# Editing a nanobody against phosphocarrier protein HPr

The target was phosphocarrier protein HPr from Roseimaritima.

Target sequence: MSTTPLCFTVIVRNPKGLHLRAINTLVEAAGQFEATILLQKDSEQADCASVFSLMTLGAEQGTELTVTVDGVDAALAAAAIQQLFEDGFYELEEA

Starting nanobody (VHH), numbered sequentially along the chain: QVQLQESGGGLVQAGGSLRLSCAASGNTFLARAMGWYRQAPGKEREFVAAITARSSAFYADSVKGRFTISRDNAKNTVYLQMNSLKPEDTAVYYCASILGGYWGQGTQVTVSS

Backbone model:
Amino acid sequence: MSTTPLCFTVIVRNPKGLHLRAINTLVEAAGQFEATILLQKDSEQADCASVFSLMTLGAEQGTELTVTVDGVDAALAAAAIQQLFEDGFYELEEA
Amino acid sequence: QVQLQESGGGLVQAGGSLRLSCAASGNTFLARAMGWYRQAPGKEREFVAAITARSSAFYADSVKGRFTISRDNAKNTVYLQMNSLKPEDTAVYYCASILGGYWGQGTQVTVSS
């Protein structure tokens, strides 16, 4: 089995950014997977298992984040996370 | 609920190609992020490829450069183009809804040497 972490870039597309509702959506999705999912904004890093950790990022619309996914289901988790960012956490119709 | 139906499996010689299809129907919101898995006899099911609704693709190392996942959103269908097939690619291939946890029935791919 591969243990190589996946690393890719996402962009916050929703107008309100990574606010509490978006964070809750992200944490719930991340919890479906065994992989560890980390977001990095510049020098700050947050664990997608923790609402508190994610709140500290303050990522606004347009922010580019680096995602690192490590675990037996990393590619599966990566696809799910990429999909959430693509959908702007289901908030793009509001803009 | 979403229903997933695979097709396109069969017998092919090593070095050949096959294209698998997975049609989604029902609640297609659950079929936005889709993937392919495979299970060979006596082995655990393993990830092959995944694709998002906007066509960002992720691959297992064992198939990179040989397999291509794609989709046609108008038809709610995901494809797996399998080139340069090897006997070790022999398996039942399953289509899956990544976020919804739904699976197809599987389609057999057999690669003869």
């Amino acid at each position: 089995m591969s243990t190589t972490p996946l690393c890719f870039t996402v962009i916050v597309r929703n107008p309100k950014g990574l606010h509490l509702r978006a964070i809750n959506t992200l944490v719930e999705a991340a919890g479906q997977f065994e992989a560890t999912i980390l977001l990095q904004k510049d020098s700050e890093q947050a664990d997608c298992a923790s609402v508190f950790s994610l709140m500290t990022l303050g990522a606004e619309q347009g922010t580019e984040l680096t995602v690192t996914v490590d675990g037996v289901d990393a590619a599966l988790a990566a696809a799910a996370i990429q999909q959430l960012f693509e959908d702007g956490f289901y908030e793009l119709e509001e803009a | 609920q979403v229903q997933l139906q695979e097709s396109g499996g069969g017998l092919v010689q090593a070095g050949g190609s096959l294209r698998l299809s997975c049609a989604a129907s029902g609640n297609t919101f659950l079929a936005r992020a889709m993937g392919w898995y495979r299970q060979a006899p006596g082995k655990e099911r393993e990830f092959v490829a995944a694709i998002t609704a906007r066509s960002s693709a992720f691959y297992a190392d064992s198939v990179k450069g040989r397999f291509t996942i794609s989709r046609d959103n108008a038809k709610n269908t995901v494809y797996l183009q399998m080139n340069s097939l090897k006997p070790e690619d022999t398996a039942v291939y399953y289509c899956a809804s990544i976020l919804g946890g739904y699976w197809g029935q599987g389609t057999q791919v057999t690669v003869s040497s």

All structures and binding outcomes here were predicted by computation, and none came from an assay.

## 1. Ala50 to Gly

Changing the binder's Ala50 to Gly, in CDR2, gave a large predicted loss against the starting design. The alanine methyl had only grazed target Ala79, yet without it the nanobody could not be placed reliably. That methyl may have filled a small space, or glycine may have loosened the backbone. The starting design remained the running best.

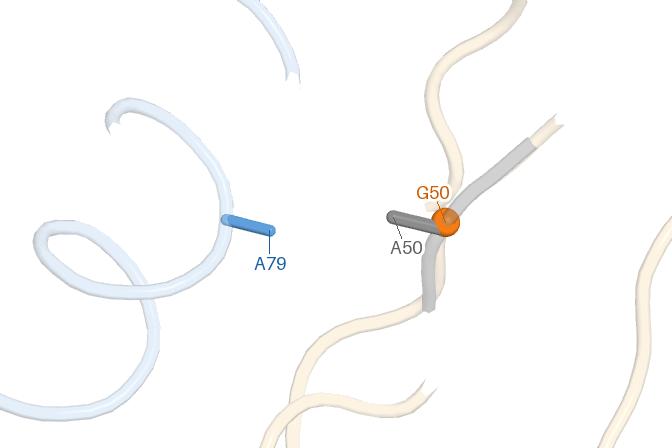
Ala50 to Gly is shown beside target Ala79, with the variant laid onto the earlier pose, the old side chain gray, the new residue orange and the target blue. Dashes in these pictures mark polar contacts in a single prediction; some don't hold up in repeat predictions, and the text doesn't count them.

## 2. Ile98 to Gln

The variant with Ile98 to Gln, in CDR3, ranked far lower than the running best. Isoleucine had rested against Leu76 on a target helix, whereas the glutamine variant had no dependable binding mode. A polar amide was probably a poor substitute for the shape and hydrophobic surface that isoleucine offered the leucine.

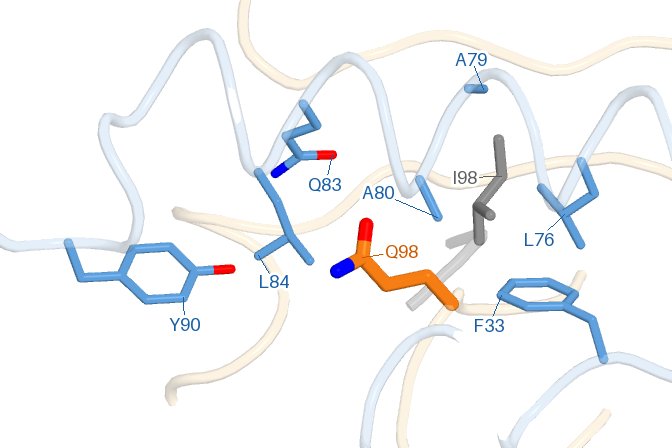
Ile98 to Gln is shown among target residues including Leu76, Ala79, Ala80 and Gln83.

## 3. Ala33 to Leu

With Ala33 to Leu in CDR1, the nanobody was predicted to bind more tightly, and this variant became the running best. Alanine had touched target Gln83; leucine kept that contact and also reached target Ala79. Elsewhere, binder Thr52 lost target Ala79 and binder Leu99 lost target Ala80. Leucine seemed to cover the small side chains of this helical surface well enough to outweigh those losses.

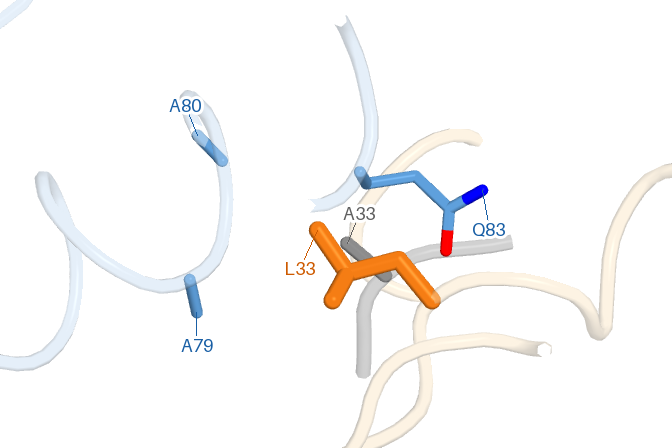
Ala33 to Leu appears with target Ala79, Ala80 and Gln83.

## 4. Ser56 to Asp

The predicted effect of Ser56 to Asp, in CDR2, was negative. Serine had lain against target Gln82 and hydrogen-bonded to it, while aspartate held no steady contact. The pose shifted, and although binder Phe29, Arg32 and Leu99 gained contacts, binder Leu33 left target Ala79 and Gln83, and framework Phe47 left target Ala75. A carboxylate cannot donate a hydrogen bond as serine can, and its charge may have been unwelcome near target Glu86.

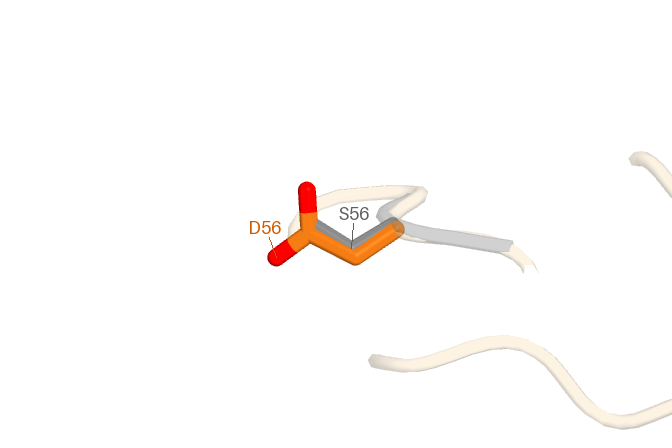
Ser56 to Asp is shown with the old binder laid onto the new pose and no target residue close enough to draw.

## 5. Ile98 to Leu

The CDR3 edit Ile98 to Leu ranked lower than the running best. Both isomers touched target Leu76, but the nanobody sat differently with leucine. Binder Arg32 and Leu99 gained packing, while binder Leu33, Phe47 and Thr52 lost target Gln83, Ala75 and Gln82, respectively. Hydrophobicity alone was apparently not enough, and isoleucine's branch near the backbone may have helped set the binding angle.

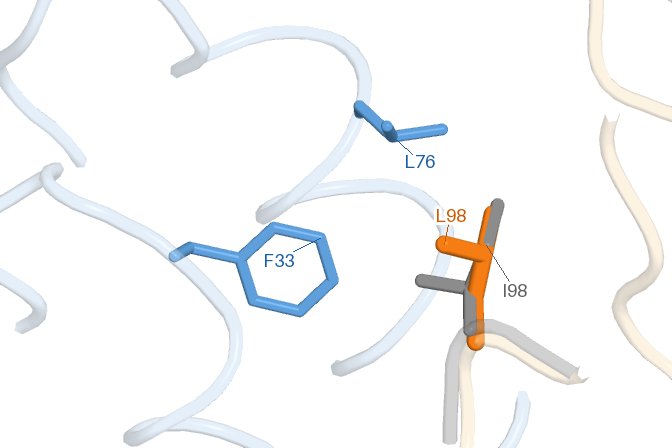
Ile98 to Leu appears with target Phe33 and Leu76, the old binder laid onto the new pose.

## 6. Leu33 to Phe

A large predicted loss followed from Leu33 to Phe in CDR1. Leucine had spanned target Ala79 and Gln83, whereas the ring lay over Leu76, Ala79 and Ala80. In the altered pose, binder Leu99 reached target Ala80, but binder Thr52 lost its packing with target Gln82 and Gln83, and framework Phe47 lost target Ala75. The ring was probably too bulky to fit without displacing the surrounding interface.

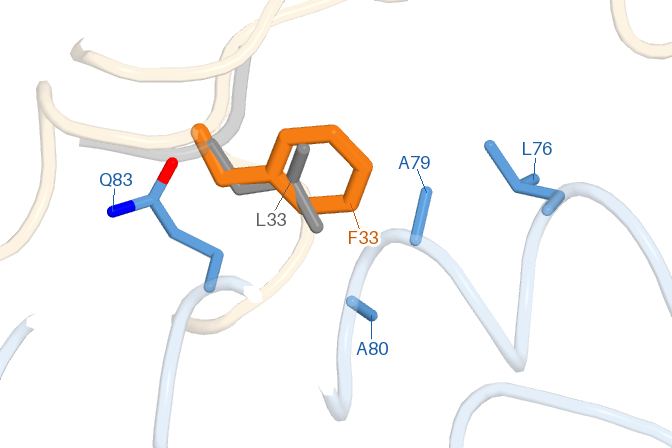
Leu33 to Phe is shown with target Leu76, Ala79, Ala80 and Gln83, the old binder laid onto the new pose.

## 7. Thr52 to His

Editing Thr52 to His in CDR2 produced a variant that ranked far lower. Threonine had nestled among target Gln82, Gln83 and Glu86, forming a hydrogen bond to the glutamate. With histidine, no trustworthy arrangement of the complex emerged. The larger ring probably could neither fit that space nor place a polar atom where the hydroxyl had been.

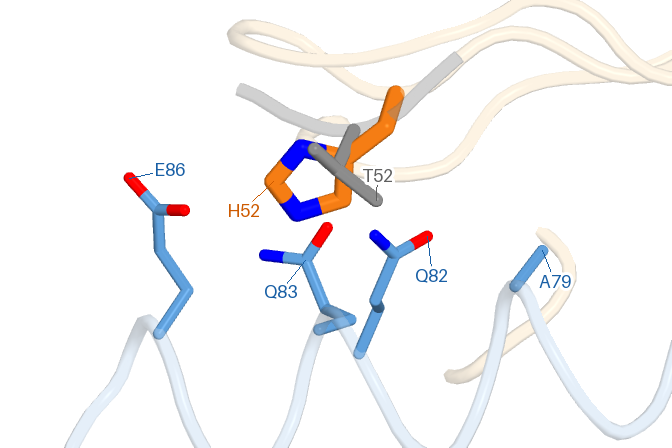
Thr52 to His is drawn with target Ala79, Gln82, Gln83 and Glu86.

## 8. Ala53 to Tyr

The CDR2 edit Ala53 to Tyr brought a predicted gain and joined Leu33 in the running best. Both alanine and tyrosine made a backbone hydrogen bond to target Gln83, and the ring added no steady contact. The contacts therefore did not explain the gain.

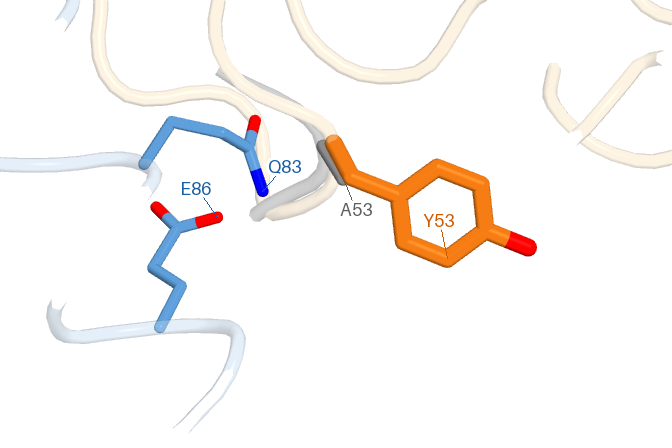
Ala53 to Tyr appears beside target Gln83 and Glu86.

## 9. Leu33 to Ile

With Leu33 to Ile in CDR1, the nanobody was predicted to bind far more weakly. In the running best, leucine now touched target Ala80 as well as Ala79 and Gln83, but the isoleucine variant could not be positioned with confidence. Since the two residues match in size, shape was the likely cause: branching next to the backbone may have crowded a site that suited leucine's more distant fork.

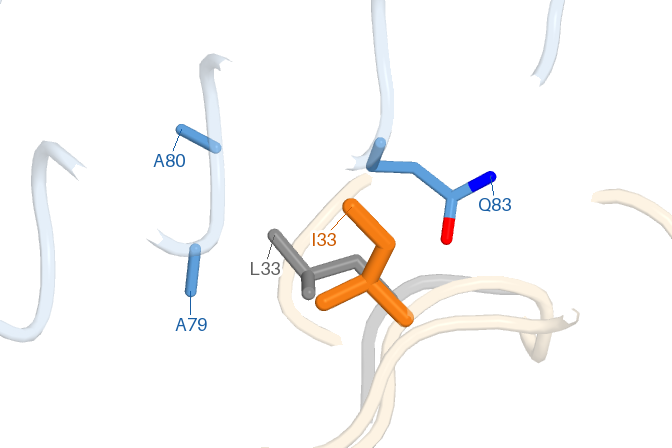
Leu33 to Ile is shown with target Ala79, Ala80 and Gln83, the variant laid onto the earlier pose.

## 10. Arg32 to Asn

Arg32 to Asn, in CDR1, had a negative predicted effect. Arginine had formed a salt bridge with target Asp87, while asparagine only brushed target Gln83 and Asp87. The shorter, neutral side chain could not supply the same charge pairing, which plausibly accounted for the loss.

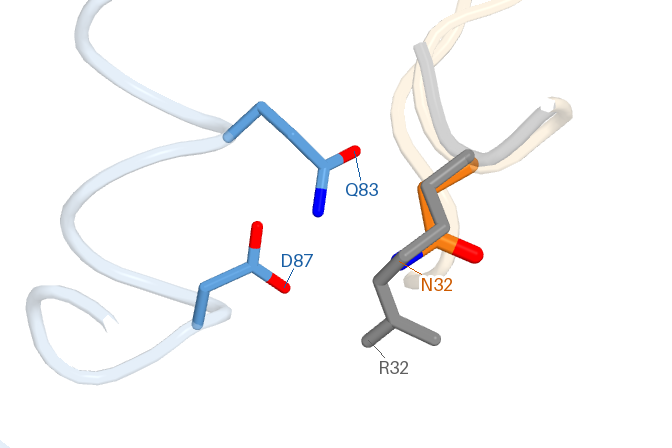
Arg32 to Asn is drawn beside target Gln83 and Asp87.

## 11. Tyr53 to Phe

The variant carrying Tyr53 to Phe in CDR2 ranked about level with the running best, which kept tyrosine. The backbone hydrogen bond to target Gln83 persisted. This edit removed only the ring's hydroxyl, so that group seemed to contribute little.

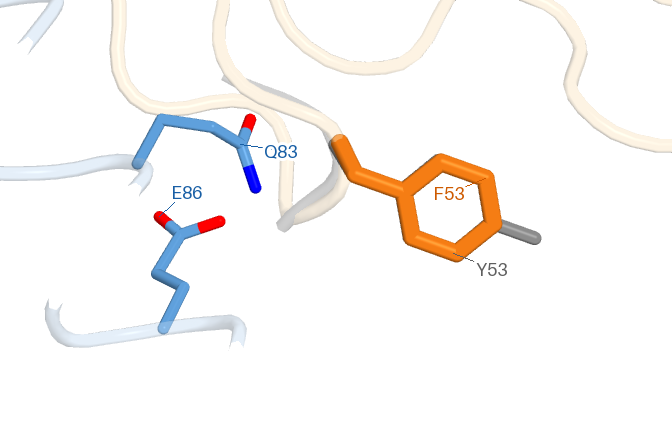
Tyr53 to Phe is shown near target Gln83 and Glu86.

## 12. Phe58 to Met

Changing Phe58 to Met in CDR2 caused a large predicted loss. The ring had covered target Ala75, Ala78, Ala79 and Gln82 on the helix and reached Phe8 on a target strand. Methionine met only target Ala75, Leu76 and Ala79. The nanobody moved, gaining contacts through its Phe29, Arg32 and Leu99 but losing others through its Leu33, Phe47 and Thr52. A narrow, flexible chain apparently could not replace a broad ring bridging helix and strand.

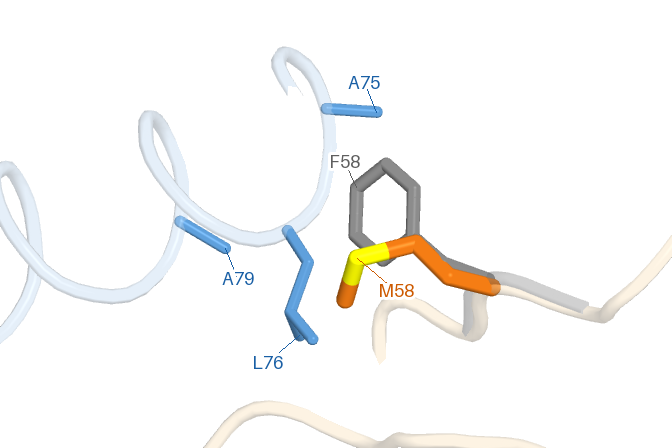
Phe58 to Met appears with target Ala75, Leu76 and Ala79, the old binder laid onto the new pose.

## 13. Thr52 to Ile

The predicted effect of Thr52 to Ile, in CDR2, was strongly negative. Threonine's contacts with target Gln82, Gln83 and Glu86 gave way to a complex too uncertain to interpret. Isoleucine kept the branched shape but added bulk and lacked the hydroxyl for bonding to Glu86. Together with the histidine variant, this suggested a need for a small polar residue, although size and hydrogen bonding were not tested separately.

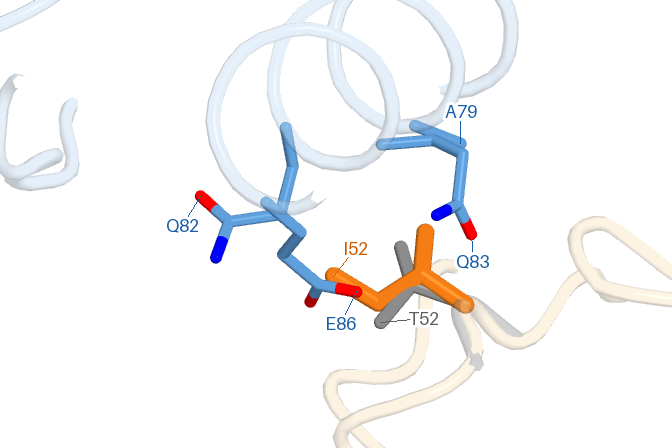
Thr52 to Ile is shown with target Ala79, Gln82, Gln83 and Glu86, the variant laid onto the earlier pose.

## 14. Arg32 to Tyr

The CDR1 edit Arg32 to Tyr ranked far below the running best. It removed the charge that had paired with target Asp87, and the nanobody found no reliable placement. Asparagine had removed that charge at less cost, so the rigid ring may also have fitted poorly.

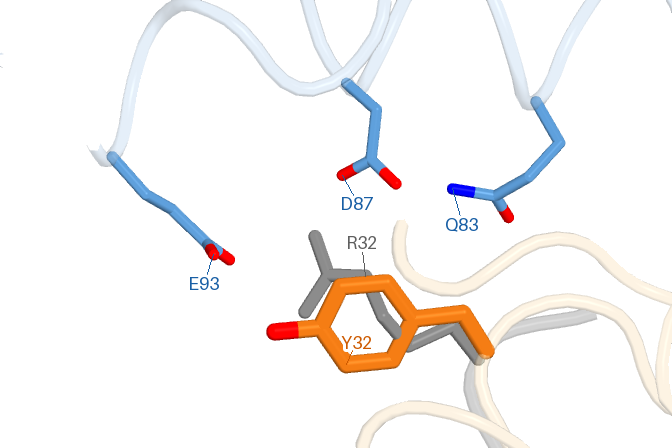
Arg32 to Tyr is drawn with target Gln83, Asp87 and Glu93.

## 15. Arg54 to Tyr

Arg54 to Tyr, in CDR2, left predicted binding essentially unchanged and was not carried forward. Arginine had leaned on target Glu86 and made a backbone hydrogen bond to it, but sat near the like charge of target Arg13. Tyrosine removed that charge, kept the packing and exchanged the backbone bond for a hydrogen bond to target Asp87.

Binder Phe29 gained target Tyr90, binder Ser56 switched its hydrogen bond from target Gln82 to Glu86, and binder Phe58 lost target Phe8 and Ala75. These gains and losses may have cancelled.

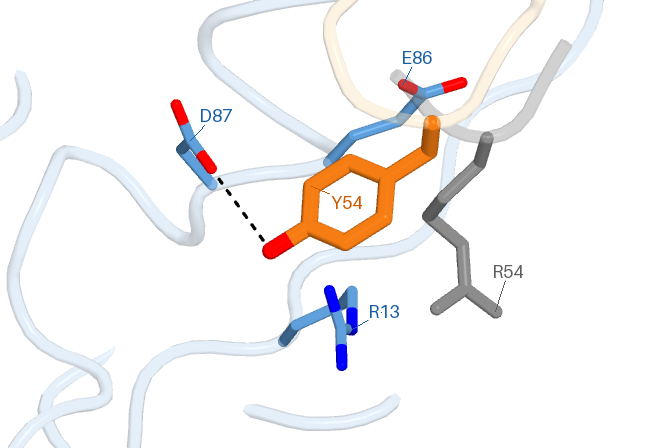
Arg54 to Tyr appears with target Arg13, Glu86 and Asp87.

## 16. Ala50 to Arg

The variant with Ala50 to Arg in CDR2 was predicted to bind much more weakly. Alanine had made only glancing contact with target Ala79, and arginine left the complex without a credible pose. There was probably little room for a long side chain, and the nonpolar target surface there offered no obvious partner for its charge.

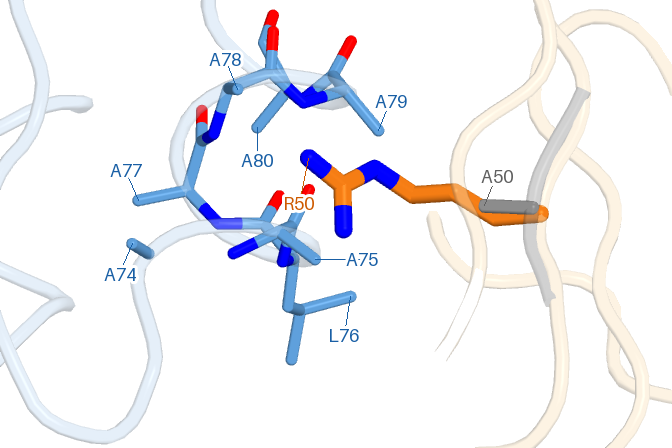
Ala50 to Arg is shown with target Ala74 through Ala80, the variant laid onto the earlier pose.

## 17. Ala50 to Ile

Ala50 to Ile, at the same CDR2 position, gave a large predicted loss. Where alanine had sat lightly against target Ala79, the isoleucine variant yielded no dependable placement. Even a nonpolar enlargement was thus poorly tolerated. With the glycine and arginine variants, this pointed to a space sized for about a methyl group.

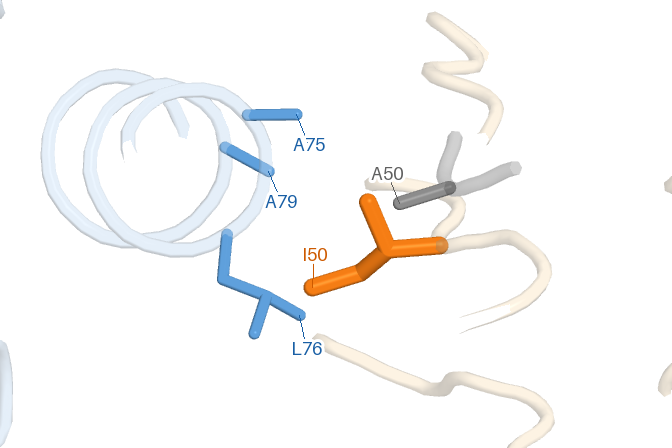
Ala50 to Ile is drawn with target Ala75, Leu76 and Ala79.

## 18. Tyr53 to Lys

The predicted effect of Tyr53 to Lys, in CDR2, was roughly neutral, and the running best retained tyrosine. Lysine preserved the backbone hydrogen bond to target Gln83. An aromatic ring therefore seemed unnecessary, and the contacts still did not reveal why larger residues fared better here than alanine.

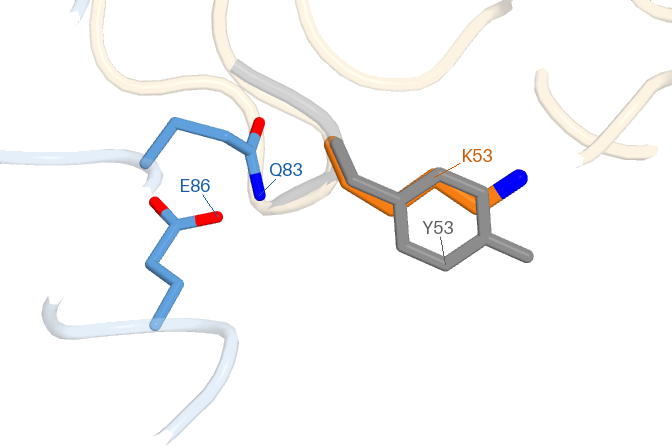
Tyr53 to Lys appears beside target Gln83 and Glu86.

## 19. Arg54 to Leu

The variant with Arg54 to Leu in CDR2 ranked higher and became the running best. Leucine kept both the packing and the backbone hydrogen bond with target Glu86, without placing a positive charge near target Arg13. Tyrosine had also removed that charge without a gain, so the benefit probably came from relieving repulsion while leaving the other contacts intact.

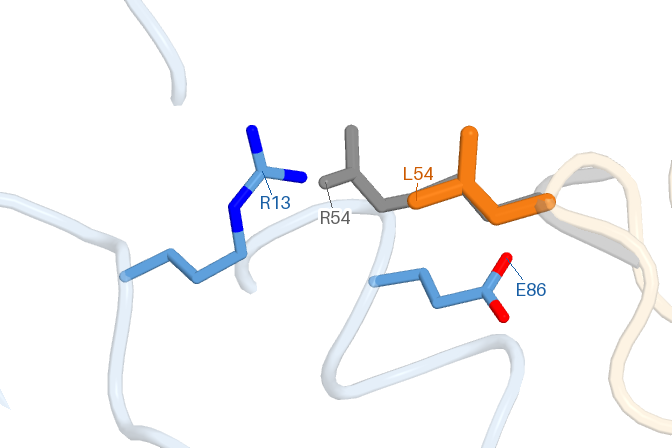
Arg54 to Leu is shown with target Arg13 and Glu86.

## The final design

The best design overall combined Ala33 to Leu, Ala53 to Tyr and Arg54 to Leu. It ranked far higher than the starting nanobody, and its interface was predicted with moderate confidence.

Final sequence: QVQLQESGGGLVQAGGSLRLSCAASGNTFLARLMGWYRQAPGKEREFVAAITYLSSAFYADSVKGRFTISRDNAKNTVYLQMNSLKPEDTAVYYCASILGGYWGQGTQVTVSS

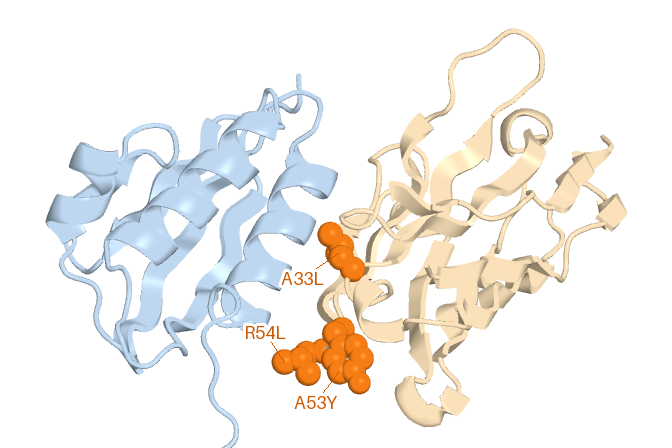
The whole final complex is shown with the target pale blue, the binder pale orange and the side chains that differ from the start as orange spheres.

## What this target wants from a binder

The predictions favored a close fit along the target's helical surface from Ala75 to Asp87. Its alanine-rich portion called for nonpolar side chains of particular shapes: binder Phe58 bridging the helix and target Phe8, binder Leu33 over target Ala79, Ala80 and Gln83, and binder Ile98 against target Leu76. Binder position 50 favored alanine despite its faint contact. Framework Phe47 also lay against target Ala75 and Leu76, but was never edited.

Along the polar portion, the predictions favored the binder's small hydroxyl residues, Thr52 and Ser56, bonded to target Glu86 and Gln82, respectively. The value of positive charge depended on its neighbors: binder Arg32 paired with target Asp87, whereas binder position 54, near target Arg13, did best with a neutral leucine that preserved the backbone bond to Glu86. Binder position 53 bonded through its backbone and accepted tyrosine, phenylalanine and lysine about equally.

In the binder, the predictions argued against shrinking or enlarging Ala50, adding bulk at Thr52, putting an acid at Ser56, removing the charge of Arg32 or trading the ring of Phe58 for a flexible chain. They also disfavored phenylalanine at position 33 and swaps between leucine and isoleucine at positions 33 and 98, where similar chemistry did not make up for a different shape.